Target, the CRISPR-associated endoribonuclease Cas2: MTENMYYVAYDITDNDVRTAVIQILKNAGFTRIQKSVFCGKISGQQKKDIIEMVKTQITDNDSFYMFLACKQCFGKITIVGKPFDKEYVSNEKGAEVF

Starting antibody Fv: VH: EVKLLESGPGLVQPSQTLSLTCTVSGFSLTNYQVSWVRQPPGKGLEWIAAIYAYGFKQYNSALKSRLSINRDTSKSQVFLKMNSLQTEDTAIYFCTRGKGLNALDYWGPGTMVTVSS VL: DIQMTQSPPSLSASLGDKVTITCQASQDIFAEVAWYQQKPGKAPRQLIRYASKLALGTPSRFSGSGSGRDFSFSISNVASEDIASYYCLQFFTAMTFGAGTKLEIK

Co-folded model of the target and the binder:
Amino acid sequence: MTENMYYVAYDITDNDVRTAVIQILKNAGFTRIQKSVFCGKISGQQKKDIIEMVKTQITDNDSFYMFLACKQCFGKITIVGKPFDKEYVSNEKGAEVF
Amino acid sequence: EVKLLESGPGLVQPSQTLSLTCTVSGFSLTNYQVSWVRQPPGKGLEWIAAIYAYGFKQYNSALKSRLSINRDTSKSQVFLKMNSLQTEDTAIYFCTRGKGLNALDYWGPGTMVTVSS
Amino acid sequence: DIQMTQSPPSLSASLGDKVTITCQASQDIFAEVAWYQQKPGKAPRQLIRYASKLALGTPSRFSGSGSGRDFSFSISNVASEDIASYYCLQFFTAMTFGAGTKLEIK
């Protein structure tokens, strides 16, 4: 299965609902890069699984967006202010000899 | 009952590769992360690697070039390899379970690894 | 990387005292801190999760507070079984333990 990078941005007002969504993302290995923005690498099936879990939590007034970031595009994000560690977030490997 | 148990070689020589196994029971590796944390004798705790519920892997940035974490979910086992061992890698190595905002909630008893000529 | 500056490195208390241990993060980490107790020769035990929530089986004389960068952990009515080292953990990105605090009873 092909894995892709995704940015997630949400707008969730209820604290318990927001905490449940954050739990889902962190358990999947997403890294929080801003207050309501996460970034992670998942397969298409894992994306579907996350969407199904999030649907059970949020209401009609909430939003949860997933933005696909292609490999060439991920490194080209413009950051003004505090950066995040792109290599950590993507798990881009250094050389390993095993 | 949630359990984690580390196993490893005990004594290894410098420049060799460390191989550790964490065997878990009472939970599924597809639902929880497993992390490795080490503690040199008389010193503090250092997180070194994690494998998350979906198999995404993360490493301590200072050690990343020497580390590999893997798992076999059907055998309930998590594996850690560390290349190019040095004496400062002497530590107790713990595996520990985590989930989301609960952080690291259950720990194995640890296994001592001594790196010595 | 996020640094966790834990103070003090050691504490000496009398039975019944209240003690407080602090951790300061090098950046805002919201409430993504946990606190651990480690007795000699044993694995760490989680006492507090998510800055202020008691972990399962944690006596109520333990407490945690804080958000942002500044976090506190307190033991009220210190007992002899509280002799241990205590560590904060940030789990916002990667994971970093504080250097630890050794608690001794006079």

The site on Cas2 spans a helix carrying Gln23, Lys26 and Asn27, a strand carrying Arg32, a second helix with Gln46 and Ile50, and the stretch from Tyr88 to Lys93. Antibody residues are marked heavy or light and numbered sequentially along each chain. All structures and effects on binding here are computed, not measured.

Step 1. What is the expected effect of light p.Phe30Glu with light p.Met95Gln?

Prediction: Greatly diminished binding. Like the ring it replaces, light Glu30 lies against target Arg32 and Lys35, but forms no salt bridge. Light position 95 has no steady contact either way. Hydrogen bonds to target Lys26 and Lys82 disappear elsewhere, and neither edit can be blamed alone.

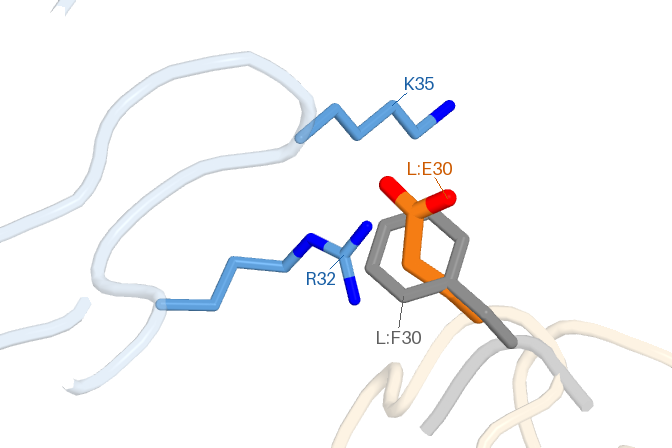
Light p.Phe30Glu by target Arg32 and Lys35, with the old side chain gray, the new one orange and target residues blue. Each close-up shows one of several predicted models, with close polar atoms joined by dashes; the discussion ignores those that don't recur across predictions.

Step 2. Would light p.Phe92Thr loosen the grip on Cas2?

Prediction: No, the grip stays about the same. Threonine gives up packing on target Arg32 but keeps the backbone hydrogen bond to target Lys26, so the ring seems dispensable.

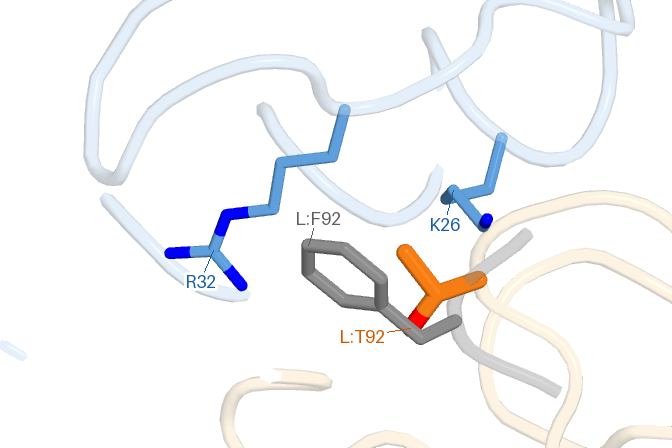
Light p.Phe92Thr by target Lys26 and Arg32.

Step 3. How does heavy p.Gly100Tyr with heavy p.Leu101Phe compare with the current lead?

Prediction: Binding is likely much impaired. Heavy Leu101 originally rests on target Ile22, Gln23 and Lys26, with heavy Gly100 skimming the same helix. The variant cannot be placed reliably, perhaps because the loop has no room for both rings.

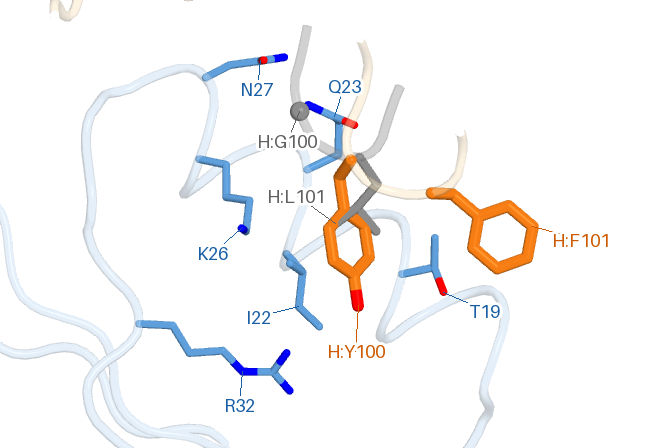
Heavy p.Gly100Tyr and p.Leu101Phe by target Ile22, Gln23, Lys26 and Asn27.

Step 4. What should heavy p.Ala53Ile do to binding?

Prediction: Enhance it. Alanine only grazes target Asn27, whereas isoleucine packs against it and the two backbones share a hydrogen bond. Heavy Gly100 also bonds to that asparagine, while heavy Asn31 and Lys99 let go. The larger side chain probably seats the loop more snugly. This becomes the current lead.

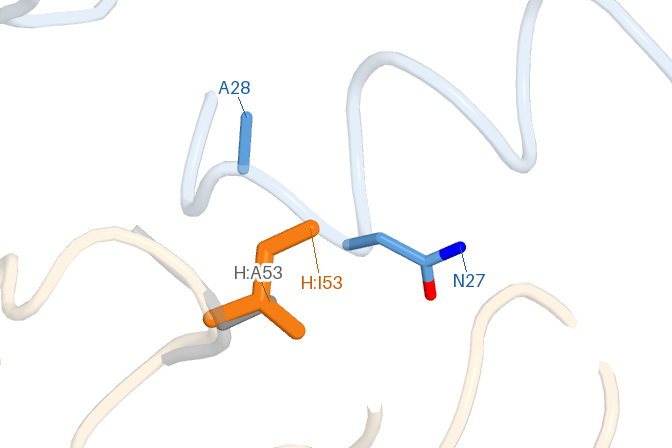
Heavy p.Ala53Ile by target Asn27 and Ala28.

Step 5. With heavy p.Tyr52Gly and heavy p.Lys57Thr, would the antibody lose grip?

Prediction: Yes, it loosens greatly. Glycine removes the ring covering target Asn27, Ala28 and Gly29. Heavy Thr57 adds a hydrogen bond to target Asn91, but the antibody shifts and heavy Ile53 loses its backbone bond. The missing ring is a plausible cause, though untested alone.

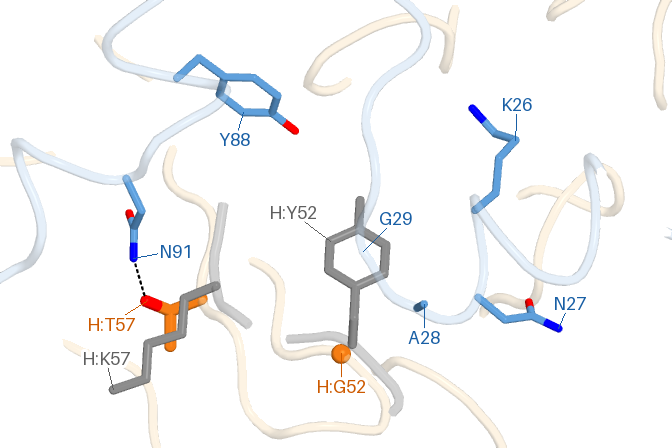
Heavy p.Tyr52Gly and p.Lys57Thr by target Asn27, Ala28, Gly29 and Asn91.

Step 6. Where does heavy p.Tyr54Phe stand against the current lead?

Prediction: Binding is likely comparable. The ring still sits on target Ala28, Gln46 and Ile50 and now reaches Asp49, suggesting that the hydroxyl contributes little.

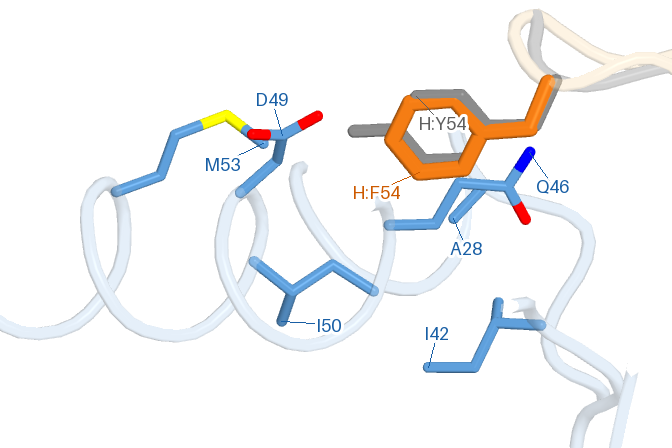
Heavy p.Tyr54Phe by target Ala28, Gln46, Asp49 and Ile50.

Step 7. What effect is expected from heavy p.Leu101His?

Prediction: Diminished binding. Histidine touches target Thr19 and hydrogen-bonds to Gln23, but abandons leucine's packing on target Ile22, Gln23 and Lys26. A polar ring apparently substitutes poorly for an aliphatic side chain on this helix.

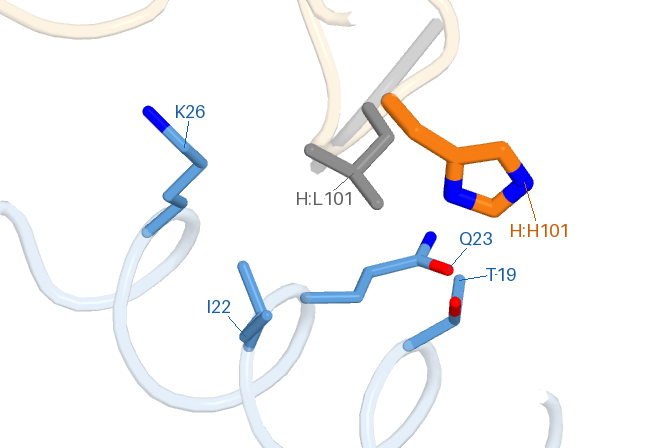
Heavy p.Leu101His by target Thr19, Ile22, Gln23 and Lys26.

Step 8. Would heavy p.Phe56Gln with light p.Phe92Thr weaken the hold?

Prediction: No, it tightens. Heavy position 56 trades packing on target Gly29, Lys41, Ser90 and Asn91 for hydrogen bonds to target Gln46 and the Lys41 backbone. Light Thr92 makes only faint contact, while neighbouring light Thr93 settles on target Thr31 and Tyr88. The light edit alone was neutral earlier, which points to the glutamine or the combination. Both enter the current lead.

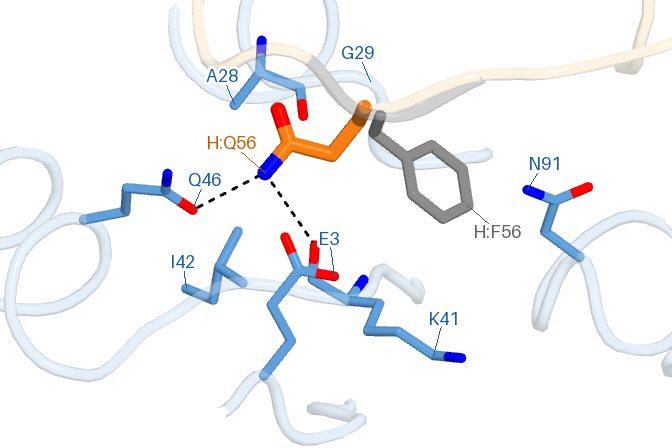
Heavy p.Phe56Gln by target Gly29, Lys41, Gln46 and Asn91.

Step 9. How does heavy p.Asn102Gly compare with the current lead?

Prediction: Likely similar binding. Neither residue at this CDR-H3 position keeps in contact with Cas2, and the lead is unchanged.

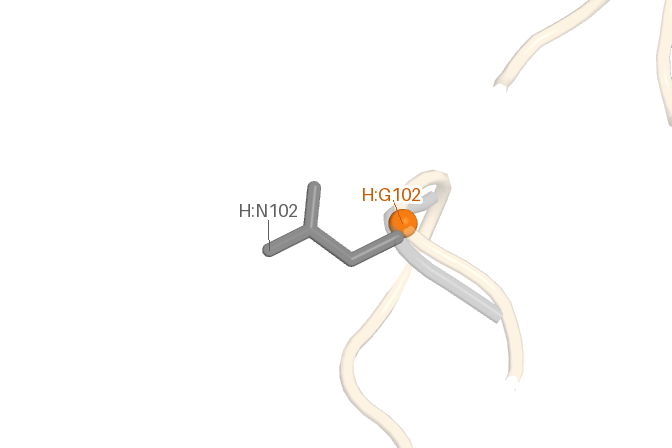
Heavy p.Asn102Gly, with no target residue near enough to draw.

Step 10. What should heavy p.Tyr59Val with light p.Phe30Arg do to binding?

Prediction: Diminish it. Valine largely loses tyrosine's contact with target Asn91. Arginine leaves target Gln34 and Lys35 and brings positive charge close to target Arg18 and Arg32. Lost packing and repulsion could both contribute.

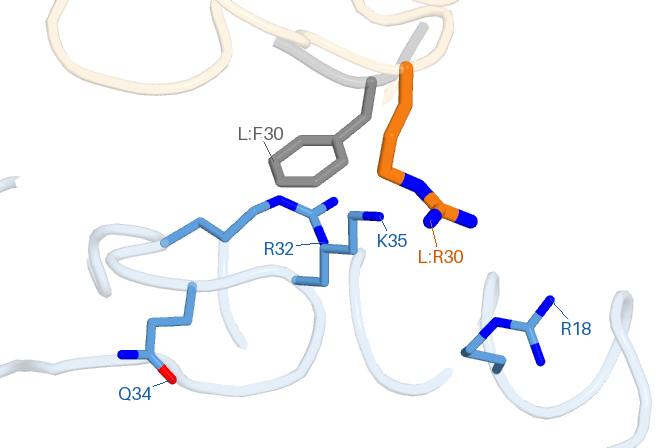
Light p.Phe30Arg by target Arg18, Arg32, Gln34 and Lys35.

Step 11. Would heavy p.Gln58Lys with heavy p.Tyr59Trp cost the antibody grip?

Prediction: No, the grip firms up. Heavy Lys58 retains glutamine's hydrogen bond to the target Tyr88 backbone and adds bonds to target Asn91 and the Val89 backbone, plausibly because its long, charged side chain suits exposed carbonyls. Heavy Trp59 extends the packing from target Asn91 to Lys93, and heavy Lys64 gains a salt bridge with target Glu87. The pair shares the credit and joins the current lead.

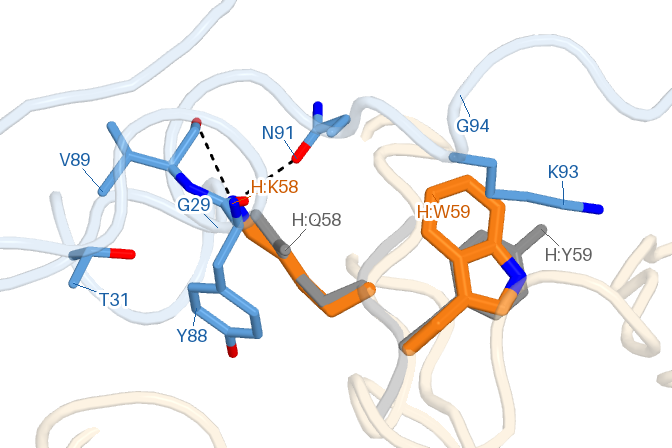
Heavy p.Gln58Lys and p.Tyr59Trp by target Tyr88, Val89, Asn91 and Lys93.

Step 12. Where does heavy p.Tyr54Leu with light p.Phe30Trp stand against the current lead?

Prediction: Binding is likely comparable. Leucine leaves target Ala28 but covers Gln46, Asp49, Ile50 and Met53, while tryptophan keeps the contacts with target Arg32, Gln34 and Lys35. Heavy Gln56 switches its hydrogen bonding to the target Ala28 backbone, so its exact partners may be flexible.

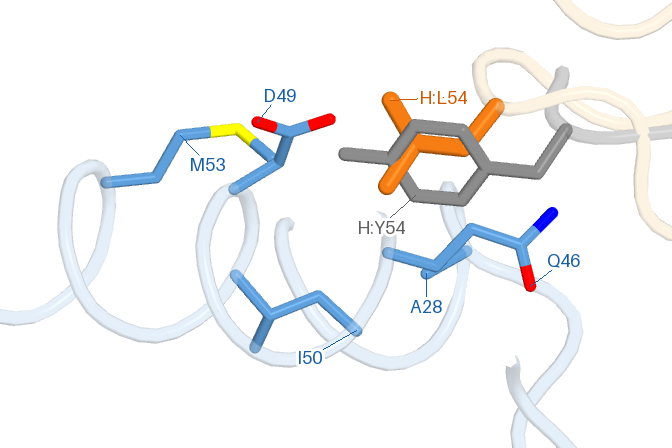
Heavy p.Tyr54Leu by target Gln46, Asp49, Ile50 and Met53.

Step 13. What is the expected effect of light p.Phe30Trp alone?

Prediction: Essentially none. Either ring lies on target Arg32, Gln34 and Lys35, whose long side chains offer surface for aromatic packing. The lead keeps phenylalanine.

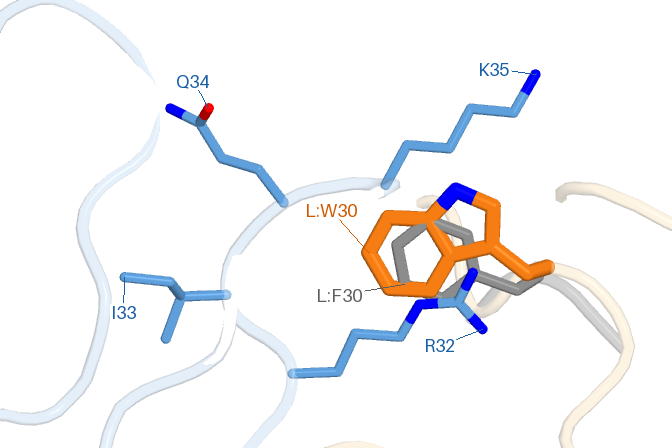
Light p.Phe30Trp by target Arg32, Gln34 and Lys35.

Step 14. Would light p.Thr93Ile with light p.Ala94Val loosen the grip?

Prediction: Yes, it loosens. Isoleucine stays on target Tyr88 but loses Thr31, while valine preserves alanine's packing and backbone bond to that tyrosine. Heavy Trp47 drops away from it, so the added bulk may disturb the fit where both chains meet Cas2.

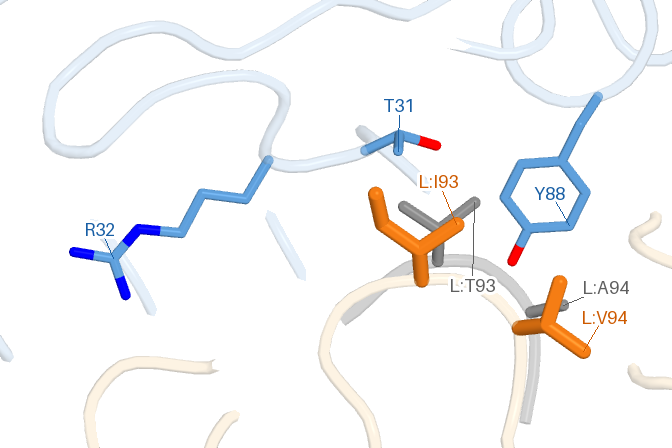
Light p.Thr93Ile and p.Ala94Val by target Thr31, Arg32 and Tyr88.

Step 15. How does heavy p.Tyr54Gly with light p.Thr93Leu compare with the current lead?

Prediction: Binding is likely impaired. Glycine uncovers target Ala28 and Ile50 and hardly reaches Gln46. Leucine only brushes target Thr31 and Tyr88, where threonine packed. Either loss could account for the decline.

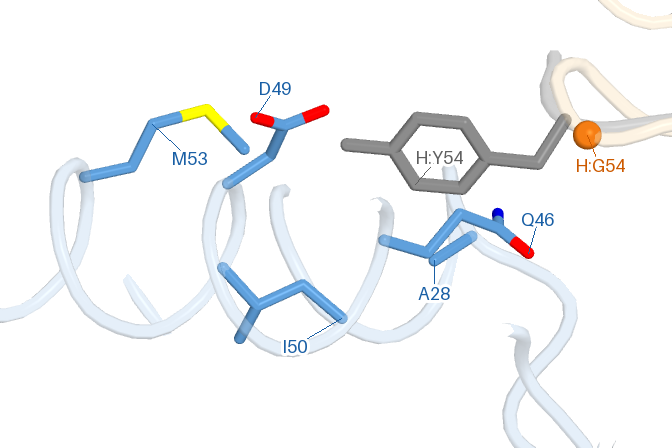
Heavy p.Tyr54Gly by target Ala28, Gln46 and Ile50.

Step 16. What should heavy p.Gln33Ile do to binding?

Prediction: Enhance it. Glutamine has no lasting contact from this CDR-H1 position, and isoleucine merely grazes target Lys26 and Asn27, so the contacts do not explain the gain. The edit enters the current lead.

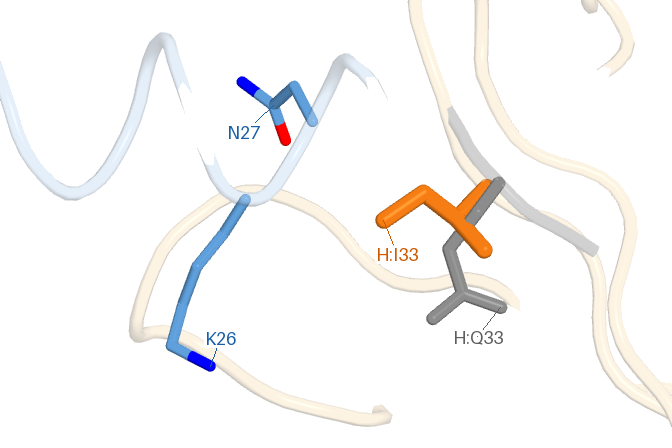
Heavy p.Gln33Ile by target Lys26 and Asn27.

Step 17. With heavy p.Ile53Asp and heavy p.Gly100Leu, would the antibody lose grip?

Prediction: Yes, it loosens greatly. Both positions lose their backbone hydrogen bonds to target Asn27, and aspartate forfeits isoleucine's packing too. Heavy Tyr54 also slips off target Ala28 and Ile50. Charge at one position or bulk at the other may unseat the loops.

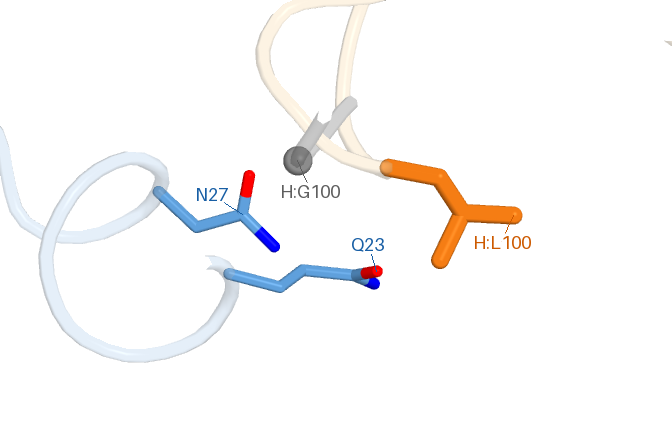
Heavy p.Gly100Leu by target Gln23 and Asn27.

The best design is the lead from step 16, predicted to bind far better than the start. It carries heavy p.Gln33Ile, p.Ala53Ile, p.Phe56Gln, p.Gln58Lys and p.Tyr59Trp, plus light p.Phe92Thr, and its interface is modelled with confidence.

Final sequence: VH: EVKLLESGPGLVQPSQTLSLTCTVSGFSLTNYIVSWVRQPPGKGLEWIAAIYIYGQKKWNSALKSRLSINRDTSKSQVFLKMNSLQTEDTAIYFCTRGKGLNALDYWGPGTMVTVSS VL: DIQMTQSPPSLSASLGDKVTITCQASQDIFAEVAWYQQKPGKAPRQLIRYASKLALGTPSRFSGSGSGRDFSFSISNVASEDIASYYCLQFTTAMTFGAGTKLEIK

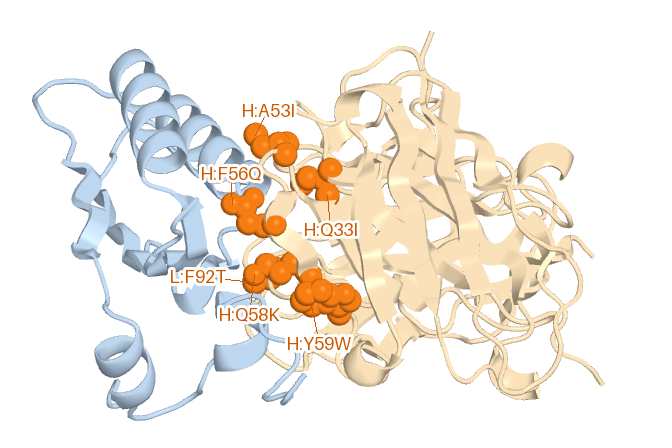
The final complex, with Cas2 pale blue, the antibody pale orange and the changed side chains as orange spheres.

Against Cas2, the predictions favor a close fit along the target helix bearing Asn27: isoleucine at heavy 33 and 53, tyrosine at heavy 52, glycine at heavy 100 and leucine at heavy 101. Heavy 54 appears to need hydrophobic bulk against target Ile50, whether tyrosine, phenylalanine or leucine. Hydrogen-bond donors are favored at heavy 56 and 58, facing the target backbone at Lys41, Tyr88 and Val89, alongside a large ring at heavy 59.

On the light chain, the predictions favor an aromatic residue at 30 and small residues at 93 and 94 beside target Tyr88. Light Glu32, never varied, keeps its salt bridges to target Lys26 and Arg32, while light 92 and heavy 102 tolerate smaller residues.

The predictions disfavor histidine at heavy 101. They also caution against charge at light 30 or heavy 53, glycine at heavy 52 or 54, and added bulk at heavy 100 or light 93, though each of these was tested only alongside another edit.